The starting design is an antibody Fv set against a largely helical surface of a bacterial DUF86 domain-containing protein. Every structure and outcome here is computed, with binding effects predicted from modelled interfaces rather than measured.

Target: MVDRRIIAEKVDSVERSLKRVRSRRQDIVIFHLMQAVQGCIDLAAHVVSDEEMGLAASTHDFFYLLSDNGVVPRDLCERMIKAVGFRNLVAHEYAKLDLEKVYAIATDGIDDIGEFLRVMVRRYV

Starting design: VH: EVQLVQSGAEVKKPGSSVKVSCKASGGSFSKYSISWVRQAPGQGLEWMGGIIPIFNLANYAQKFQGRVTITADESTSTAYMELSSLRSEDTAVYYCARTDNQAFSSRDDEISWGQGTLVTVSS VL: NFMLTQPHSVSESPGKTVTISCTRSSGSIRHIYVYWYQQRPGSAPTTVIYRDDKRASGVPDRFSGSIDSSSNSASLTISGLKTEDEADYYCQSYDYYNRIAVFGGGTKLTVL

In silico complex, binder last:
Amino acid sequence: MVDRRIIAEKVDSVERSLKRVRSRRQDIVIFHLMQAVQGCIDLAAHVVSDEEMGLAASTHDFFYLLSDNGVVPRDLCERMIKAVGFRNLVAHEYAKLDLEKVYAIATDGIDDIGEFLRVMVRRYV
Amino acid sequence: EVQLVQSGAEVKKPGSSVKVSCKASGGSFSKYSISWVRQAPGQGLEWMGGIIPIFNLANYAQKFQGRVTITADESTSTAYMELSSLRSEDTAVYYCARTDNQAFSSRDDEISWGQGTLVTVSS
Amino acid sequence: NFMLTQPHSVSESPGKTVTISCTRSSGSIRHIYVYWYQQRPGSAPTTVIYRDDKRASGVPDRFSGSIDSSSNSASLTISGLKTEDEADYYCQSYDYYNRIAVFGGGTKLTVL
Repeated sequence: MVDRRIIAEKVDSVERSLKRVRSRRQDIVIFHLMQAVQGCIDLAAHVVSDEEMGLAASTHDFFYLLSDNGVVPRDLCERMIKAVGFRNLVAHEYAKLDLEKVYAIATDGIDDIGEFLRVMVRRYV
Repeated sequence: EVQLVQSGAEVKKPGSSVKVSCKASGGSFSKYSISWVRQAPGQGLEWMGGIIPIFNLANYAQKFQGRVTITADESTSTAYMELSSLRSEDTAVYYCARTDNQAFSSRDDEISWGQGTLVTVSS
Repeated sequence: NFMLTQPHSVSESPGKTVTISCTRSSGSIRHIYVYWYQQRPGSAPTTVIYRDDKRASGVPDRFSGSIDSSSNSASLTISGLKTEDEADYYCQSYDYYNRIAVFGGGTKLTVL
């Protein structure tokens, strides 16, 4: 059974991170966007566990399981999977990446995170 | 629509290297993936590797790891595939393809193919 | 890693409907997007279907793509079959985590 308070708490945490992204300092933007993506992963994992939607072999599986169970549309699931992939790329390759390019791409993903949060709030809060 | 134009056919001796180019025009290059796929005579399509040009991040199929190098030059919208230590089994048509990348959104996820580059390896 | 398996060949008469399958070996077909390419002899591949069921620009609506979760497969369906549809057809997908592309072995379509 999904605990509405836990969902609301995680949604609030993600929304606070997105607000800091909009403050426009590049290093802060990148950090908080990565934190927002992690919050979405944690939220998806929590719902998958509480609803007993199946076993996840990887972080990506949480979003697939939400989609399989009709929680999120397939197109949104794919966009969140890419956000996870981007976060992993930044985490593993940070020293090699041009921060201006990371910033430009990261800000393109903000709307996708917002859409995911709206879907989860509408369904569970 | 993006067009991919590849360099011309090449004839190579065993043990040498070949470098094939793939120039994109008419569309975005940097935020996509460029994949390299080969096709030996009478055979299917075989993925060799790809690159995300904006980050210059390449990855390779295990079979080609150590022999293939994929690079990109954003300023010329050109990707390159270099295959070393050539053998007669490397005789094939080599294709590049532009597609959506695997780590962030792009506007067009249709795959566009280059015309192919025949590489013949003969002694 | 997973594999995509296609039949080696299929054949059908002009005007009829043919379906080419593409089966995922491990993991769910719903967890990837499937692309279909047409390759006529001596030519580069061209995209027919992208993201499971979307037709590429200029592709007739008699070409369609679909996903079947029960058989863990994708399908390319060509209705109103024409002799110019005779070609090799490949399915392809991506493993997002490992950043690798996976191709099916290809299917030769013969129009009798």

Numbering runs sequentially along each chain, and binder residues are marked VH or VL. VH Phe55, Leu57 and Phe104 cover a hydrophobic patch that includes target Phe86, Leu89, Leu97 and Ile105. VH Asp100 pairs with target Lys82, while VL meets a more polar stretch around target Tyr64, Asp68, Arg74 and Glu78.

## Mutant 1

Q: VH Leu57 rests against target Leu89, Glu93 and Leu97. Relative to the start, would VH L57A be expected to raise or lower binding?

A: Raise it greatly, most likely, and this becomes the current lead. Alanine only grazes target Leu89. VH Lys31 gains contact with target Ile105, though some contacts with target Lys101 go. The smaller side chain may let the loops settle better.

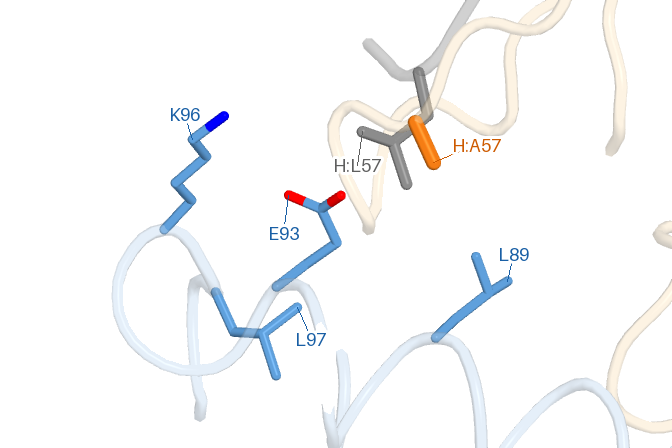
VH L57A beside target Leu89, Glu93, Lys96 and Leu97, with the old side chain gray, the new one orange and the target blue. These views use one predicted model apiece and draw its polar contacts as dashes; only those that persist from model to model count as bonds in the text.

## Mutant 2

Q: VH Asn101 brushes target Lys82, and VL Tyr33 contacts target Arg74, Glu78 and the Asp75 backbone. Is VH N101Q with VL Y33W likely to gain or lose affinity?

A: Likely to lose it. Glutamine stays marginal and tryptophan adds a hydrogen bond to target Glu78, but VH Asp100 trades its salt bridge with target Lys82 for a backbone hydrogen bond. That trade may be the cost, and either mutation could cause it.

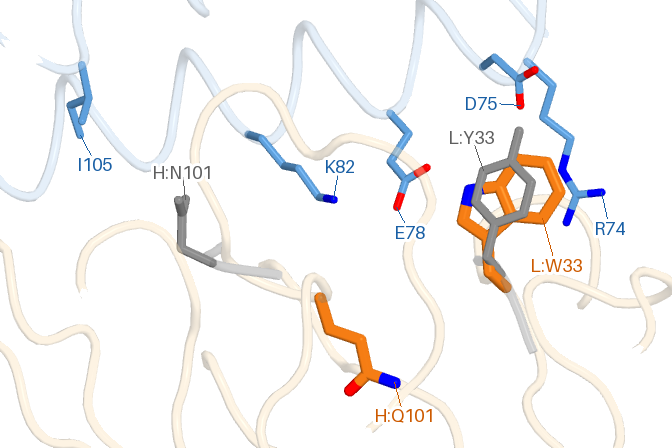
VL Y33W and VH N101Q with target Arg74, Asp75, Glu78 and Lys82.

## Mutant 3

Q: VH Gln102 skims target Lys82 and Gly85, and VL Asp52 forms a salt bridge with target Arg74. How does VH Q102D with VL D52W compare with the current lead?

A: It probably underperforms. The new aspartate makes little contact. Tryptophan lies against target Arg74 without pairing its charge, and VL Ile32 and Tyr33 lose contacts with that arginine, which plausibly contributes.

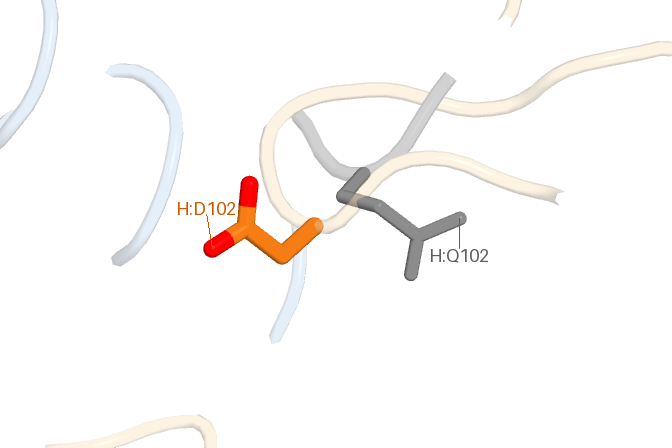
VH Q102D, with no target residue near enough to draw.

## Mutant 4

Q: VH Phe55 nestles among target Phe86, Leu89, Leu97 and Val102, and VH Phe104 meets target Leu33, Ala83, Phe86 and Gly109. Would VH F55K with F104Y be expected to raise or lower binding?

A: Lower it sharply, most likely. The model finds no reliable placement for this mutant. Burying lysine in a hydrophobic patch is a plausible penalty, but the two mutations cannot be separated.

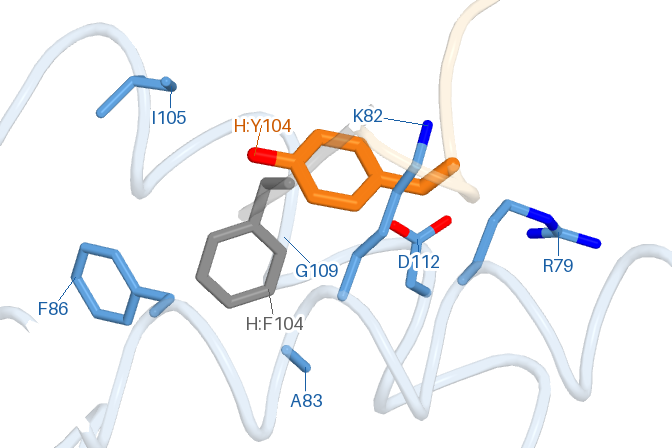
VH F104Y laid onto the earlier design's pose, near target Ala83, Phe86, Ile105 and Gly109.

## Mutant 5

Q: VL Arg99 only just reaches target Leu89. Is VL R99H likely to gain or lose affinity?

A: Likely to lose a great deal. Histidine makes no lasting contact, which hardly explains so large a drop. The effect may be indirect: VH Asp100 now sits near the like-charged target Glu78, and VH Ala103 leaves target Phe86.

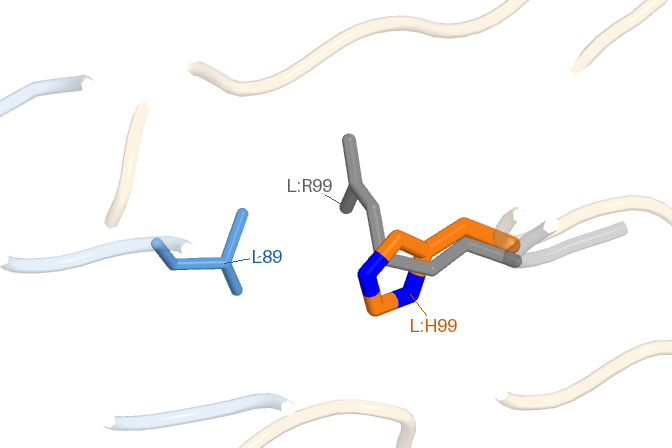
VL R99H with target Leu89.

## Mutant 6

Q: VL Tyr96 lies against target Glu78 and Ile81 and hydrogen-bonds to the glutamate. How does VL Y96N compare with the current lead?

A: It probably falls short. Asparagine gives up those contacts and merely brushes target His60 and Tyr64. It seems too short to replace the ring and its hydroxyl.

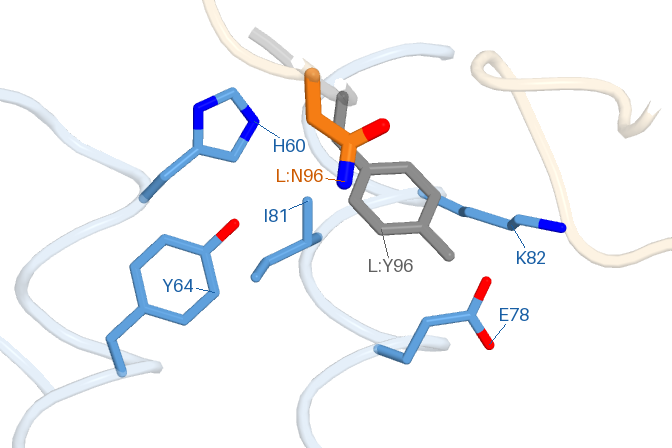
VL Y96N with target His60, Tyr64, Glu78 and Ile81.

## Mutant 7

Q: VH Phe104 sits against target Phe86 and its neighbours, and VL Asp52 pairs with target Arg74. Would VH F104R with VL D52Y be expected to raise or lower binding?

A: Lower it greatly, most likely. No dependable complex emerges, so the new contacts are unknown. Adding charge at a nonpolar site and removing a salt bridge could both hurt.

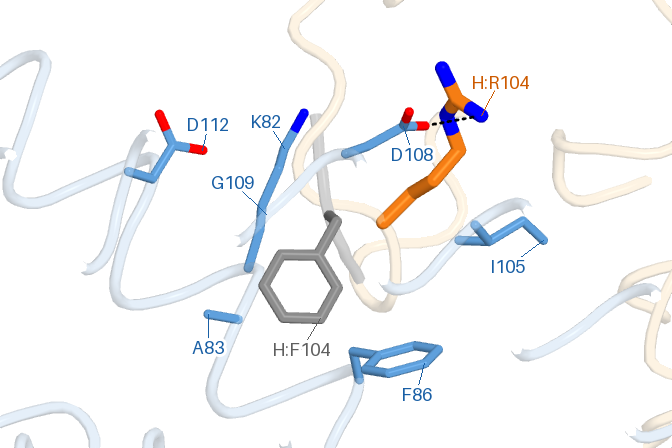
VH F104R with target Lys82, Ala83, Phe86 and Ile105.

## Mutant 8

Q: VH Phe55 spans target Phe86, Leu89, Leu97 and Val102. Is VH F55V likely to gain or lose affinity?

A: Likely to lose it. Valine keeps target Leu89 and Leu97 but misses Phe86 and Val102, suggesting that the patch needs the ring's full reach.

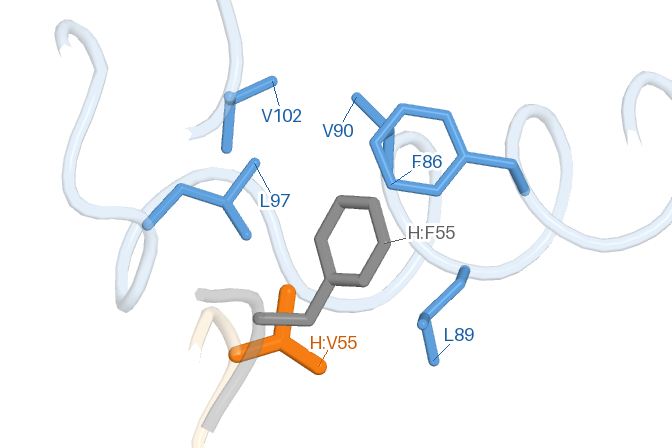
VH F55V with target Phe86, Leu89, Leu97 and Val102.

## Mutant 9

Q: VH Phe55 fills that same patch, while VH Asn101 grazes target Lys82. How does VH F55M with N101Y compare with the current lead?

A: It probably underperforms. Methionine keeps most of the patch, exchanging target Val102 for Val90, and tyrosine adds no firm contact. A flexible chain may fit less well than a ring, though either mutation could be responsible.

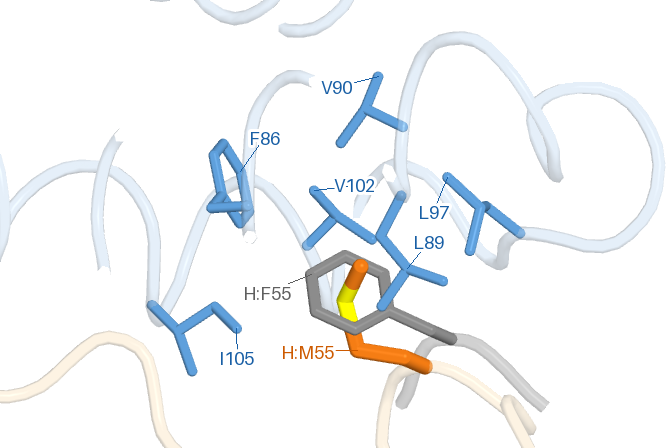
VH F55M with target Phe86, Leu89, Val90, Leu97 and Val102.

## Mutant 10

Q: VL His31 rests on target Tyr64 and Asp68, hydrogen-bonding to the latter. Would VL H31W be expected to raise or lower binding?

A: Lower it steeply, most likely. Tryptophan keeps those contacts and adds a backbone hydrogen bond to target Tyr64, so local contacts do not explain the result. Its bulk may shift the binder, since VH Ala103 loses target Phe86.

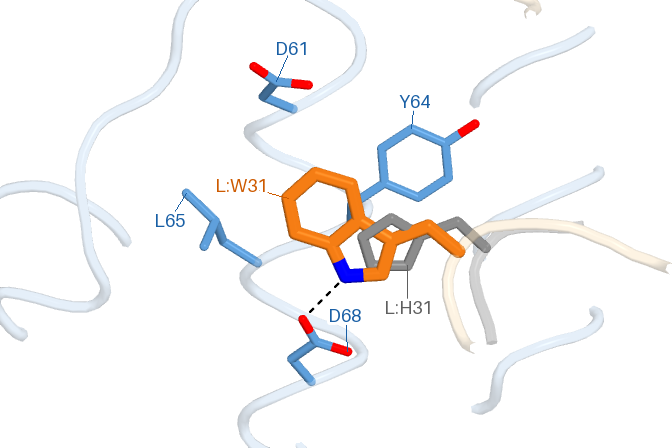
VL H31W with target Asp61, Tyr64, Leu65 and Asp68.

## Mutant 11

Q: VH Gln102 lightly touches target Lys82 and Gly85, and VH Ala103 meets target Phe86. Is VH Q102E with A103F likely to gain or lose affinity?

A: Likely to gain it, and both mutations join VH L57A in the current lead. Phenylalanine covers target Gly85, Phe86 and Leu89, while glutamate only skims target Lys82. Broader hydrophobic packing is a reasonable explanation, but neither mutation is tested alone.

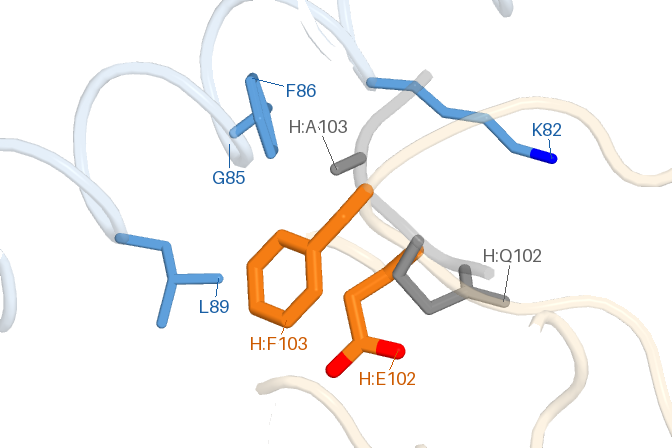
VH A103F and Q102E with target Lys82, Gly85, Phe86 and Leu89.

## Mutant 12

Q: VH Phe104 now leans on target Ile105, and VL Tyr33 contacts target Arg74, Asp75 and Glu78. How does VH F104R with VL Y33N compare with the current lead?

A: It probably underperforms by a wide margin. Arginine makes only a backbone hydrogen bond to target Lys82, asparagine scarcely reaches the target, and VL Tyr96 loses its hydrogen bond to target Glu78. Removing either ring could contribute.

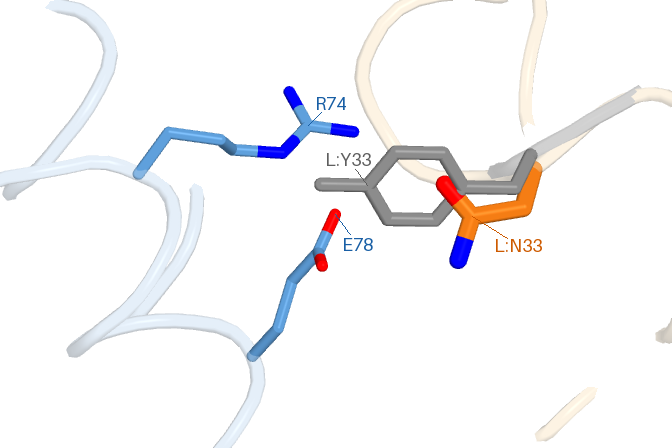
VL Y33N near target Arg74 and Glu78, with the old binder laid onto the new pose.

## Mutant 13

Q: VL His31 still contacts target Tyr64 and Asp68. Would VL H31Y be expected to raise or lower binding?

A: Lower it greatly, most likely. Tyrosine keeps the same packing and hydrogen bond, so the contacts offer no explanation. Together with the tryptophan result, this suggests that larger rings suit the site poorly.

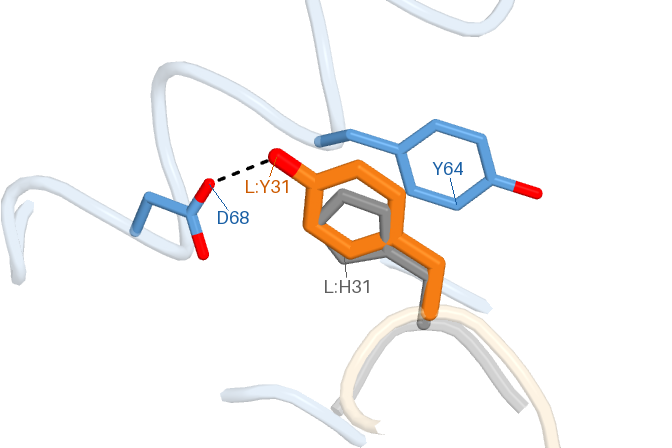
VL H31Y with target Tyr64 and Asp68.

## Mutant 14

Q: VH Asn101 now makes a backbone hydrogen bond to target Lys82, and VH Ser105 brushes target Arg79 and Lys82. Is VH N101W with S105K likely to gain or lose affinity?

A: Likely to lose it. Lysine reaches target Asp108 and Asp112, and VH Phe104 gains packing, but tryptophan finds no stable partner and VH Phe55 loses target Lys101 and Ile105. The pair's losses may outweigh its gains.

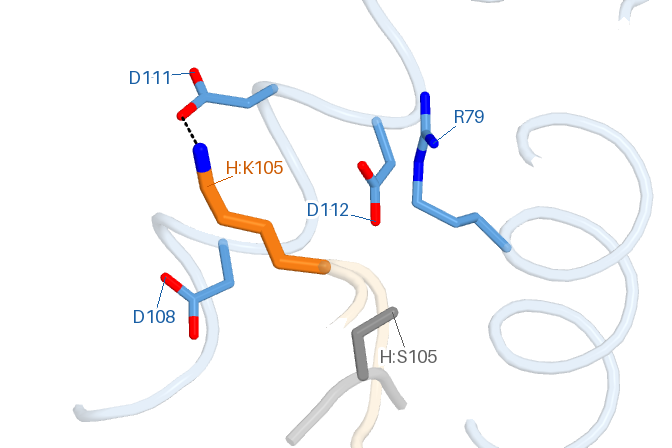
VH S105K near target Arg79, Asp108, Asp111 and Asp112, with the old binder laid onto the new pose.

## The resulting design

The best design carries VH L57A, Q102E and A103F. It is predicted to bind far better than the start, with a confidently modelled interface.

Final design: VH: EVQLVQSGAEVKKPGSSVKVSCKASGGSFSKYSISWVRQAPGQGLEWMGGIIPIFNAANYAQKFQGRVTITADESTSTAYMELSSLRSEDTAVYYCARTDNEFFSSRDDEISWGQGTLVTVSS VL: NFMLTQPHSVSESPGKTVTISCTRSSGSIRHIYVYWYQQRPGSAPTTVIYRDDKRASGVPDRFSGSIDSSSNSASLTISGLKTEDEADYYCQSYDYYNRIAVFGGGTKLTVL

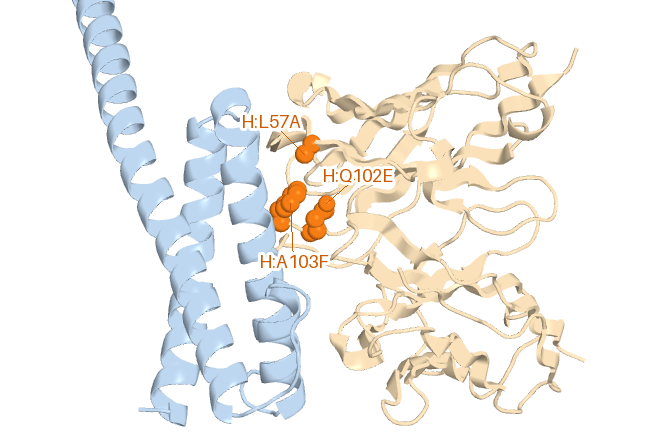
The whole final complex, with the target pale blue, the binder pale orange and side chains that differ from the start as orange spheres.

On the target's hydrophobic patch around Phe86, Leu89 and Ile105, the predictions favor phenylalanine at VH 55 and a small alanine at VH 57. Phenylalanines at VH 103 and 104 also appear suitable, on evidence from paired mutations only.

On the polar side, they favor VL His31 at target Tyr64 and Asp68, and VL Tyr33 and Tyr96 around target Glu78. The best model also pairs VL Asp52 with target Arg74 and VH Asp100 with target Lys82.

They disfavor larger rings at VL 31, shorter side chains at VH 55 or VL 96, and histidine in place of VL Arg99, despite that arginine's scant contact. The paired mutants also caution against positive charge at VH 55 or 104 and against losing the acid at VL 52.